Student: The target is acyl carrier protein from Bacillus: MTNVTGTKFTYEQVQDVIITVIKEEASVDEVALDATLQDLDVDSLLFAEIMIVLQDEFDQELEVEEHLNPKESKPTVNDMVKAVYTCLQV

The starting binder is this nanobody: QLQLVESGGGLVQAGGSMRLSCAASGTIINMSMGWHRQAPGKQRELVAKILVNLPQYDDSVKGRFTISRDNTKNTVYLQMNSLKVEDTAVYYCAAREFRGGYKDYWGQGTQVTVSS

This is the structural model for those sequences.
């Protein structure tokens, strides 16, 4: 599946999708880009569930672990968006 | 239990246009909404989906079909232009809820028949 023009997704499109999935999976009303995943109570299990959803919605594997480690680097939502966006450009 | 009801199907000549609607019984704002189709003797295939403002299309319909949503009316549309005989199928609306470990909801389908 590809967008209308068959071009790659924009950063804003990726951001909007990720924010929506985090809201639903973590049951939070608001997601700030500078919030850490830890601030949103996203542990390793929930993170894995979120990644499964994102891979299904974008229809490709997302190897974000090389760009993101929720336990060691205290990643923010924006860090996650950047990592996913980078994966989608390949 | 979310219910989806498709409408707008029927008979159309090749080259024509048709608009399908999918009315949902509840909010769809944070769901992935999609249209699938099944032609006789074939597997059901995803035609278009939309999560938030990100539409995606199968290559066979790209440039001809447009998926859109109106969250205030809990309705999803599929505008089909430049219809071909091979677009003949039953079209199903689908919703995917992410909360609680994925749930899929399906409508009953609406027949689209494209005559040459």
């Amino acid at each position: 599946m590809t967008n209308v023009t068959g071009t790659k997704f924009t950063y804003e499109q990726v951001q909007d999708v990720i924010i929506t999935v985090i809201k639903e999976e973590a049951s939070v009303d608001e997601v700030a880009l500078d919030a850490t995943l830890q601030d949103l109570d996203v542990d390793s299990l929930l993170f894995a569930e979120i990644m499964i959803v994102l891979q299904d919605e974008f229809d490709q594997e997302l190897e974000v672990e090389e760009h993101l480690n929720p336990k060691e680097s205290k990643p923010t939502v924006n860090d996650m968006v950047k990592a996913v966006y980078t994966c989608l450009q390949v | 239990q979310l219910q989806l009801v498709e409408s707008g199907g029927g008979l159309v000549q090749a080259g024509g246009s048709m608009r399908l609607s999918c009315a949902a019984s509840g909010t769809i704002i944070n769901m992935s909404m999609g249209w699938h189709r099944q032609a006789p003797g074939k597997q059901r295939e995803l035609v278009a989906k939309i999560l938030v403002n990100l539409p995606q299309y199968d290559d066979s319909v790209k440039g001809r079909f447009t998926i859109s949503r109106d969250n205030t009316k809990n309705t999803v549309y599929l505008q089909m232009n430049s219809l071909k005989v091979e677009d003949t199928a039953v079209y199903y609306c689908a919703a995917r809820e992410f909360r609680g470990g994925y749930k899929d909801y399906w409508g009953q389908g609406t027949q689209v028949t494209v005559s040459s």

How does it sit on the target?

Tutor: The structures are predictions, and every change in binding is computed from them rather than measured. Numbering runs sequentially along each chain, with no antibody scheme.

In the binder's CDR2 loop, Leu54 nestles against target Phe9, Gln13, Val17 and Phe58, with binder Leu51 and Val52 packing nearby. In CDR1, Asn30 and Ser32 hydrogen-bond to target Glu24 and Glu57, respectively. In CDR3, Arg96 forms a salt bridge with target Asp56, while Phe98 and Tyr102 rest on target Val53.

Student: The first mutant changes lysine 103 to arginine, at a CDR3 position with no stable target contact. Is it predicted to improve on the parent, our best design so far?

Tutor: No, it is roughly equal. Binder Arg99 gains a hydrogen bond to target Ser27, but Arg103 finds no lasting partner, which probably explains why the swap matters little. The parent stays.

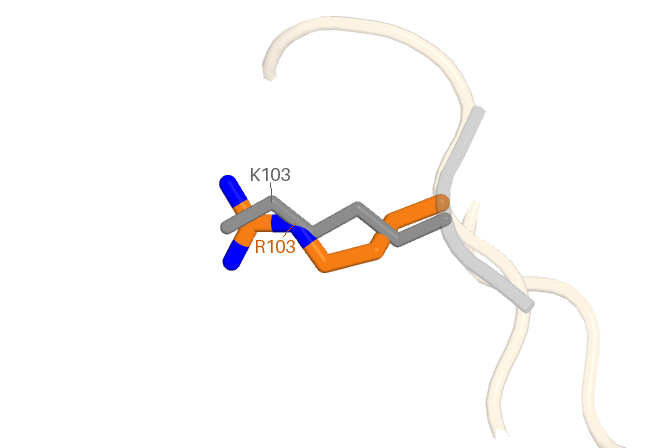
Lysine 103 to arginine, with the old side chain gray and the new one orange; target residues, blue in other close-ups, are too distant to draw. Only one of the repeated predictions is pictured each time, with dashes for its possible hydrogen bonds; only those that persist from model to model count as bonds in the text.

Student: Next come asparagine 30 to methionine and tyrosine 102 to aspartate. The asparagine touches target Thr20 and Glu24, the tyrosine target Val53. Is predicted binding enhanced?

Tutor: No, greatly diminished, and no reliable pose emerges. An aspartate may be unwelcome near this acidic surface, but the two changes cannot be separated.

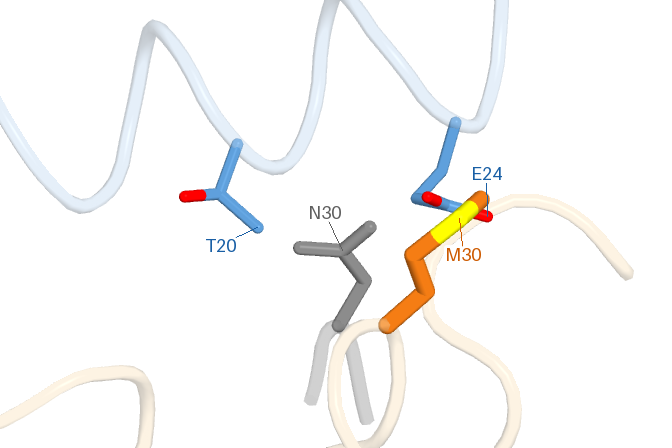
Asparagine 30 to methionine, laid onto the parent's pose beside target Thr20 and Glu24.

Student: Binder Asp58 in CDR2 only grazes target Met1. Is aspartate 58 to asparagine expected to raise or reduce affinity?

Tutor: It is expected to do neither. The asparagine is just as peripheral, so the charge here seems unimportant. Binder Tyr102 gains a hydrogen bond to the backbone of target Ile52, but the change is not kept.

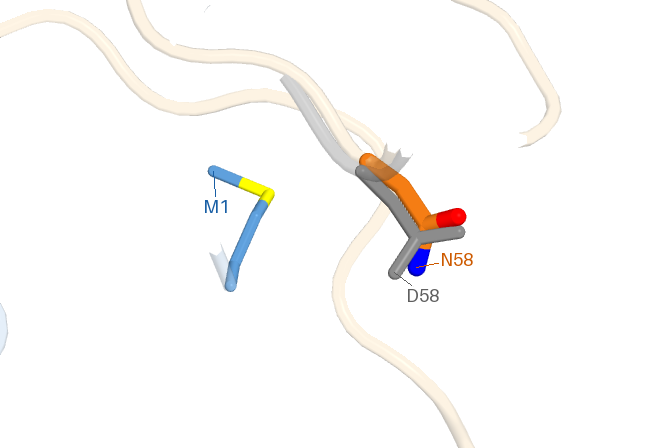
Aspartate 58 to asparagine, beside target Met1.

Student: In CDR2, Val52 lies against target Asp16 and Thr20, and Leu54 against the patch around target Phe9 and Phe58. With valine 52 to leucine and leucine 54 to glycine, should the mutant keep, gain or lose binding?

Tutor: It is predicted to lose a great deal, and it cannot be placed with confidence. Glycine removes a hydrophobic side chain and may loosen the loop, though the bulkier residue at 52 could also contribute.

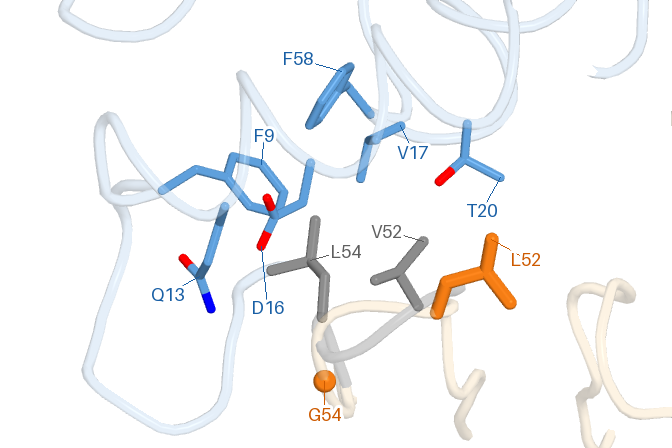
Leucine 54 to glycine and valine 52 to leucine, with target Phe9, Gln13, Asp16, Val17, Thr20 and Phe58.

Student: Binder Gln56 in CDR2 touches target Met1 and Phe9 and hydrogen-bonds to the backbone of target Glu57. Does glutamine 56 to isoleucine do anything to binding?

Tutor: Yes, it strengthens predicted binding, and this mutant becomes the parent. Isoleucine gives up the hydrogen bond but keeps the packing and adds target Phe58. Binder Lys49 also loses its bond to that backbone, while the backbone of binder Asn53 gains one to target Gln13. A nonpolar side chain probably suits the phenylalanines better than an amide does.

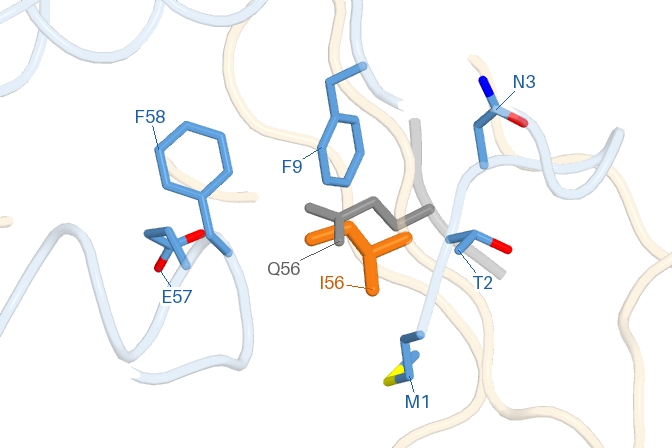
Glutamine 56 to isoleucine, with target Met1, Phe9, Glu57 and Phe58.

Student: Nearby, binder Leu51 rests on target Val17 and Glu57. Is leucine 51 to tyrosine predicted to be an improvement?

Tutor: No, a step backward. Tyrosine keeps those contacts and reaches target Val21, and binder Asn53 bonds to target Asp16, but binder Asn30 leaves target Thr20. The contacts do not clearly explain the loss.

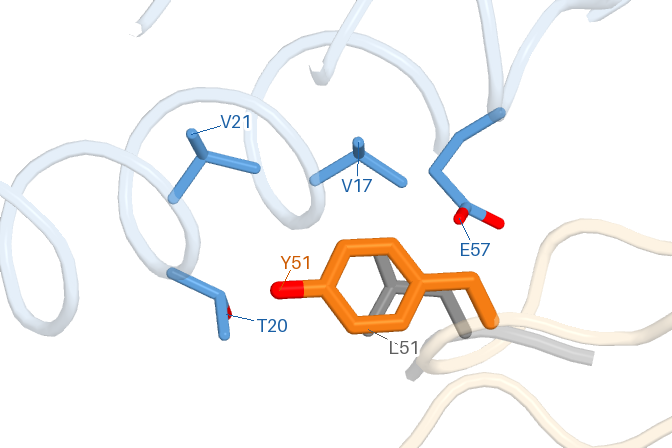
Leucine 51 to tyrosine, with target Val17, Val21 and Glu57.

Student: Now take asparagine 30 to isoleucine with tyrosine 102 to arginine. The old residues meet target Thr20 and Glu24, and target Val53, respectively. Is modelled binding enhanced?

Tutor: Yes, greatly, and both changes are carried forward. Arg102 still lies on target Val53. Ile30 has no stable contact, but binder Ile29 now meets target Glu24, and binder Met31 meets target Val53 and Glu57. Some CDR2 contacts lapse, including that of Val52 with target Asp16. A resettled CDR1 may help, as may positive charge near an acidic surface, but neither change can take sole credit.

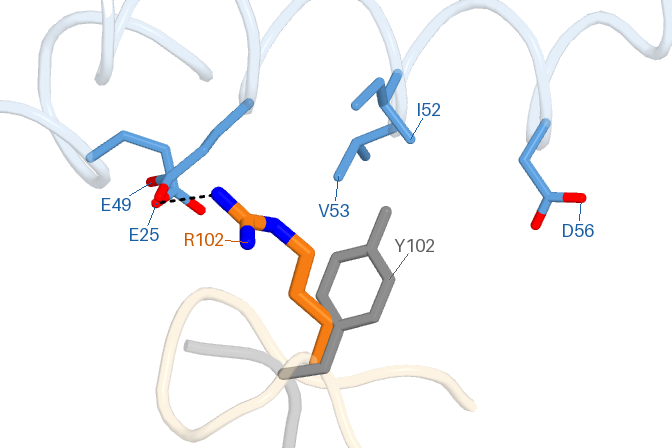
Tyrosine 102 to arginine, with target Glu25, Glu49, Val53 and Asp56.

Student: With binder Ile29 now against target Glu24, is isoleucine 29 to tyrosine expected to keep, gain or lose binding?

Tutor: A large loss is expected. Tyrosine only brushes target Thr20, binder Ile30 takes over target Glu24, and binder Met31 loses its packing. Binder Arg96 also loses a salt bridge that the parent makes to target Glu57. The ring seems to upset the arrangement of CDR1.

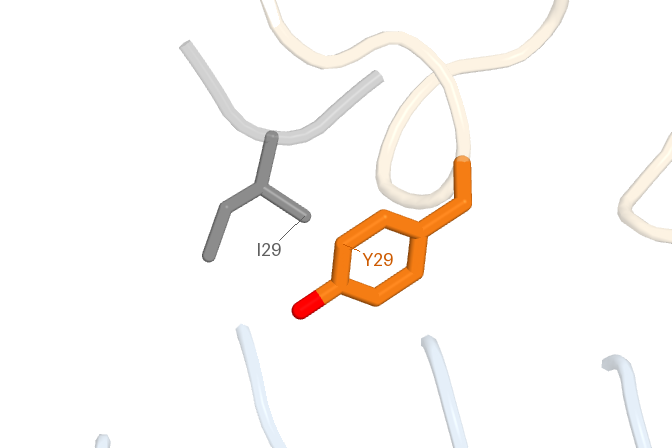
Isoleucine 29 to tyrosine, with the parent laid onto the new pose and no target residue near enough to draw.

Student: In this parent's CDR3, Arg96 pairs with target Asp56 and Glu57, and Phe98 now lies on target Val21, Glu24 and Glu25. Is arginine 96 to lysine with phenylalanine 98 to tyrosine a predicted improvement?

Tutor: No, a step backward. Lysine bridges only to target Asp56, and tyrosine moves over to target Val53 and Glu57, hydrogen-bonding to Asp56 and Glu57. Either the lost salt bridge or the displaced ring could be responsible.

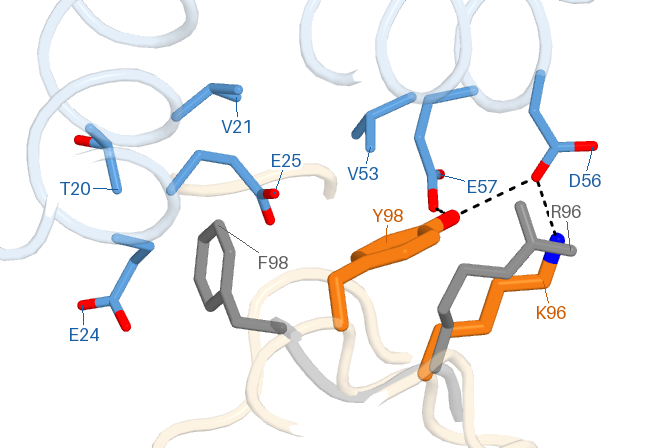
Phenylalanine 98 to tyrosine and arginine 96 to lysine, with target Val21, Glu24, Glu25, Val53, Asp56 and Glu57.

Student: Binder Leu54 still sits among target Phe9, Gln13, Val17 and Phe58. Does leucine 54 to arginine affect binding at all?

Tutor: Yes, it sharply weakens predicted binding. The nanobody adopts a different pose, with the arginine against target Val53, Asp56 and Glu57. The largely nonpolar patch probably accommodates a charge poorly.

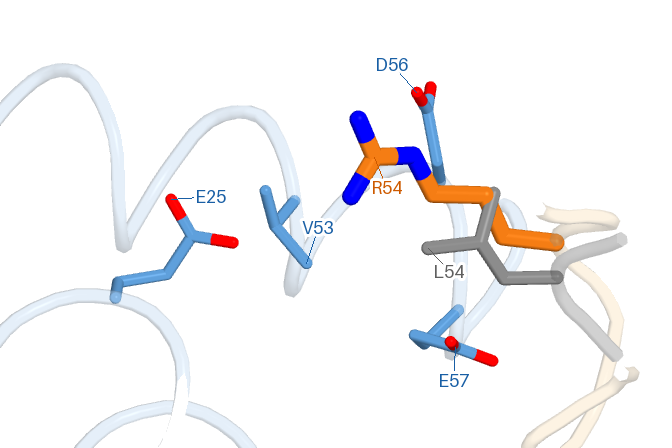
Leucine 54 to arginine, with the parent laid onto the new pose near target Glu25, Val53, Asp56 and Glu57.

Student: Phenylalanine 98 to tryptophan enlarges the ring lying on target Val21, Glu24 and Glu25. Is that expected to enhance or reduce affinity?

Tutor: It is expected to reduce it. Tryptophan settles on target Val53, Asp56 and Glu57 instead, and binder Arg96 loses its bridge to target Glu57. The larger ring may not fit the phenylalanine's site and may intrude on the arginine's.

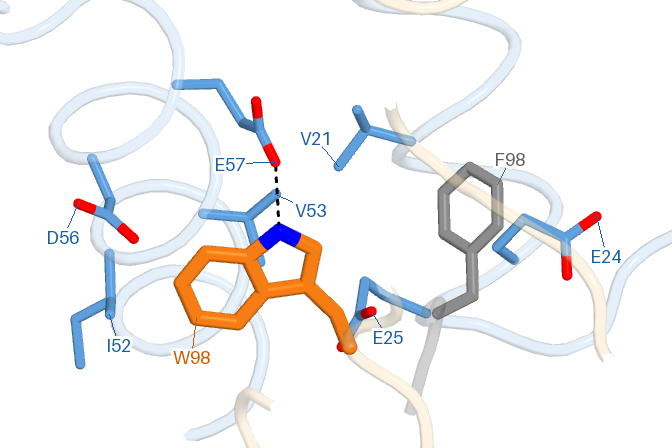
Phenylalanine 98 to tryptophan, with target Val21, Glu24, Glu25, Val53, Asp56 and Glu57.

Student: Next is methionine 31 to leucine with phenylalanine 98 to leucine. The methionine touches target Val53 and Glu57, the ring target Val21, Glu24 and Glu25. Is binding likely to hold, rise or fall?

Tutor: It is predicted to fall steeply. Leu31 misses target Val53, Leu98 misses target Glu25, and the backbone of binder Arg99 loses its hydrogen bond to that glutamate. Both leucines may lack the necessary reach.

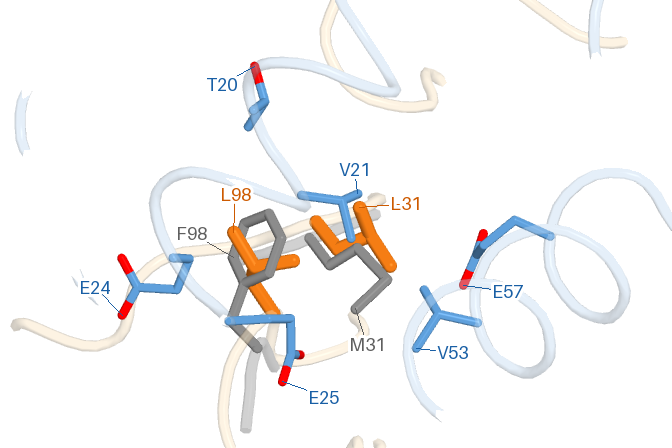
Phenylalanine 98 to leucine and methionine 31 to leucine, with target Val21, Glu24, Glu25, Val53 and Glu57.

Student: What about isoleucine 29 to serine with leucine 54 to alanine, replacing the side chains on target Glu24 and on the Phe9 patch? Is that predicted to beat the parent?

Tutor: No, it is a long step backward. Alanine keeps target Phe9 and Gln13 but loses Val17 and Phe58. Serine only skims target Thr20, and binder Met31 comes away. Lost hydrophobic packing in either loop could account for it.

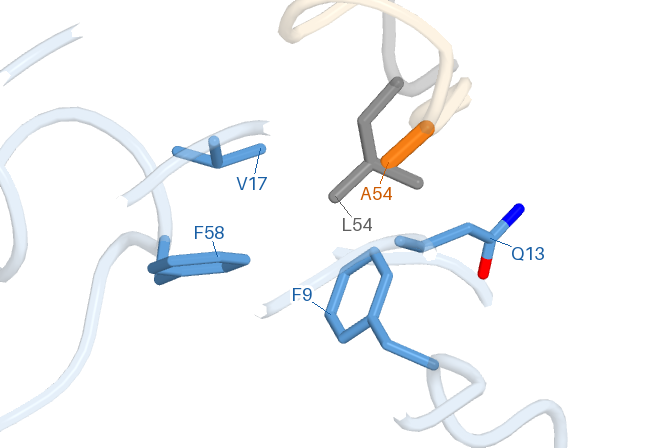
Leucine 54 to alanine, with target Phe9, Gln13, Val17 and Phe58.

Student: And phenylalanine 98 to leucine alone, removing the ring from target Val21, Glu24 and Glu25? Is computed binding enhanced?

Tutor: No, greatly diminished. Leucine retains only target Glu24, and binder Lys49 stops packing against target Glu57. This change is costly by itself, probably because a flat ring covers the helix better than a smaller, branched side chain.

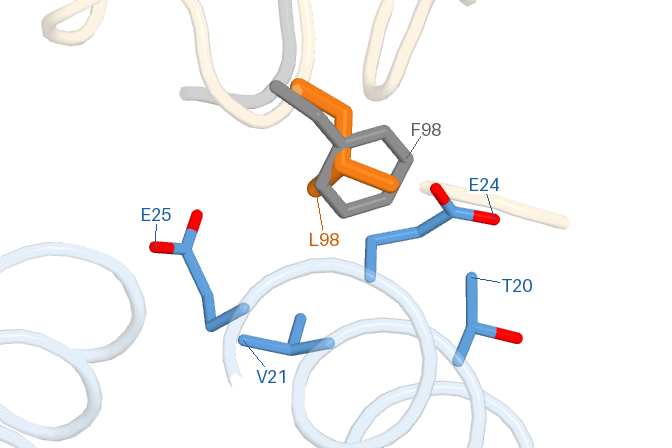
Phenylalanine 98 to leucine, with target Thr20, Val21, Glu24 and Glu25.

Student: Arginine 96 to threonine with phenylalanine 98 to asparagine replaces both that ring and the partner of target Asp56 and Glu57. Should affinity rise or drop?

Tutor: It is expected to drop sharply. There is no trustworthy pose to read contacts from, but short, neutral side chains presumably replace neither the charge nor the aromatic surface.

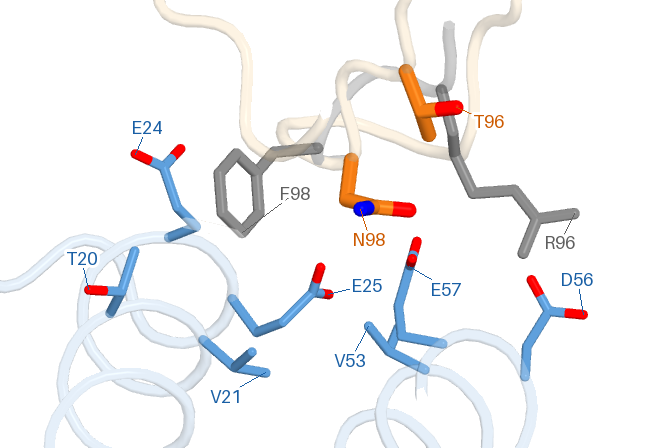
Phenylalanine 98 to asparagine and arginine 96 to threonine, with target Val21, Glu24, Glu25, Asp56 and Glu57.

Student: Leucine 54 to alanine with phenylalanine 98 to leucine alters the contacts around target Phe9 and Val21. Does the mutant keep, gain or lose binding?

Tutor: It is predicted to lose heavily. Ala54 holds only target Phe9 and Gln13, Leu98 only target Glu24, and binder Ile56 leaves target Phe58. Thinner packing is the likely cause, though Leu98 is so damaging alone that the alanine's share is unclear.

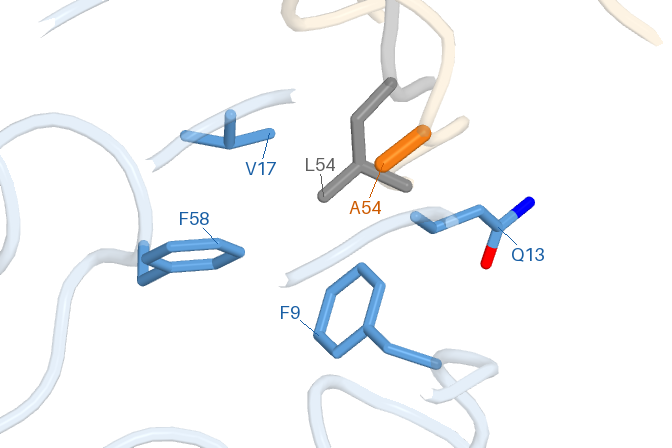
Leucine 54 to alanine, beside target Phe9, Gln13, Val17 and Phe58.

Student: Does arginine 96 to threonine do anything by itself, given the arginine's salt bridges to target Asp56 and Glu57?

Tutor: Yes, it greatly weakens predicted binding. Threonine scarcely reaches target Glu57, and binder Arg99 loses its backbone bond to target Glu25. Binder Arg102 takes over the salt bridges without rescuing the mutant, which suggests that the placement of the charge matters.

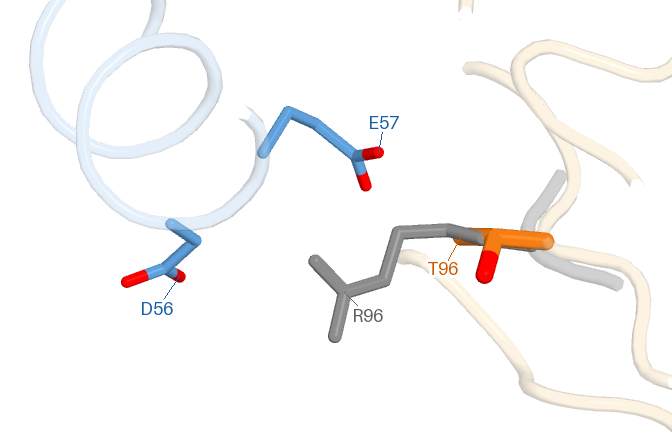
Arginine 96 to threonine, with target Asp56 and Glu57.

Student: In the parent's CDR2, Asn53 hydrogen-bonds to target Asp16. Is asparagine 53 to threonine predicted to be an improvement?

Tutor: No, a large step backward. Threonine makes only glancing contact with that aspartate, and binder Ile29 and Met31 lose their packing. Its hydroxyl may fall short of where the amide reaches, though that does not readily explain the shift in CDR1.

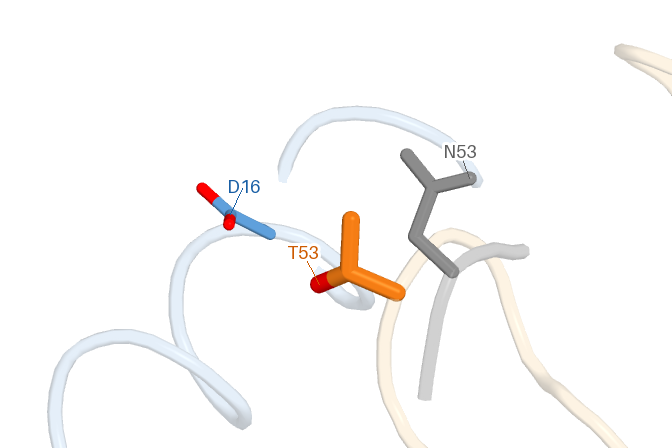
Asparagine 53 to threonine, with target Asp16.

Student: In CDR1, Ser32 hydrogen-bonds to target Glu57. Does serine 32 to arginine enhance modelled binding?

Tutor: No, it greatly diminishes it. Arginine forms a salt bridge with that glutamate, and binder Arg102 gains bridges to target Asp56 and Glu57, yet binder Ile29 and Met31 come off the target. The extra bulk probably costs more in packing than the charge repays.

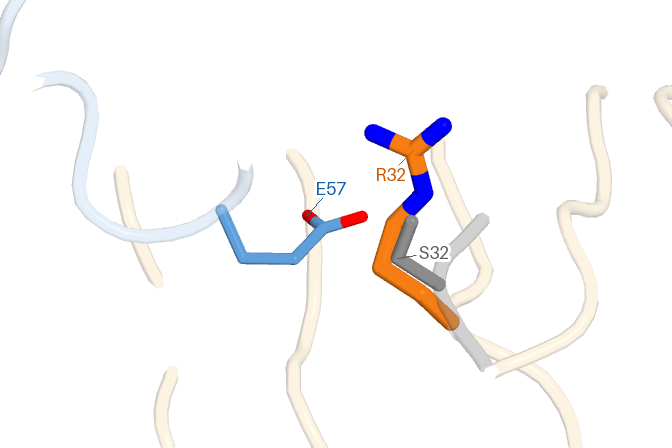
Serine 32 to arginine, with target Glu57.

Student: Which design is best overall?

Tutor: The one carrying glutamine 56 to isoleucine, asparagine 30 to isoleucine and tyrosine 102 to arginine. It has a confidently modelled interface and is predicted to bind far better than the start: QLQLVESGGGLVQAGGSMRLSCAASGTIIIMSMGWHRQAPGKQRELVAKILVNLPIYDDSVKGRFTISRDNTKNTVYLQMNSLKVEDTAVYYCAAREFRGGRKDYWGQGTQVTVSS

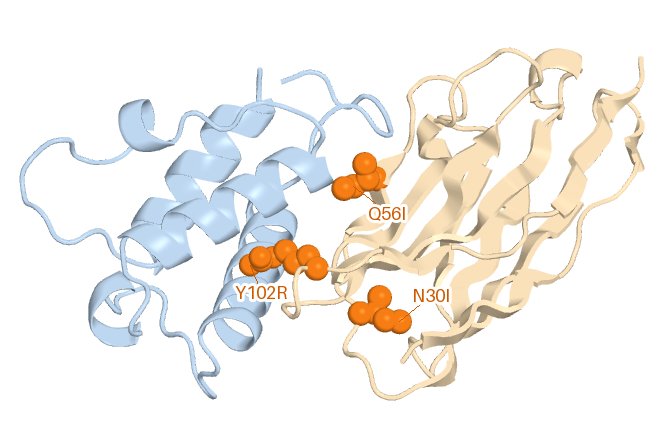
The final complex, with the target pale blue, the binder pale orange and the side chains that differ from the start as orange spheres.

Student: So what does this target want from a binder?

Tutor: The predictions favor nonpolar side chains on the patch formed by target Phe9, Val17 and Phe58, supplied by binder Leu51, Leu54 and Ile56. Beside them, they favor the amide of binder Asn53 for target Asp16.

At target Asp56 and Glu57, they favor arginine at binder position 96 and a small hydrogen-bonding serine at 32. Across target Val21, Glu24 and Glu25, binder Phe98 fares better than either leucine or tryptophan. Binder Ile30 and Arg102 are favored as a pair, in a pose that lays binder Ile29 and Met31 against the target.

They disfavor larger rings at binder positions 29, 51 and 98, arginine at 32 or 54, and threonine at 53 or 96. Shrinking Leu54 also looks risky, though it is seen only alongside other changes. Above all, they favor preserving the loops' close packing over adding a salt bridge or hydrogen bond that displaces it.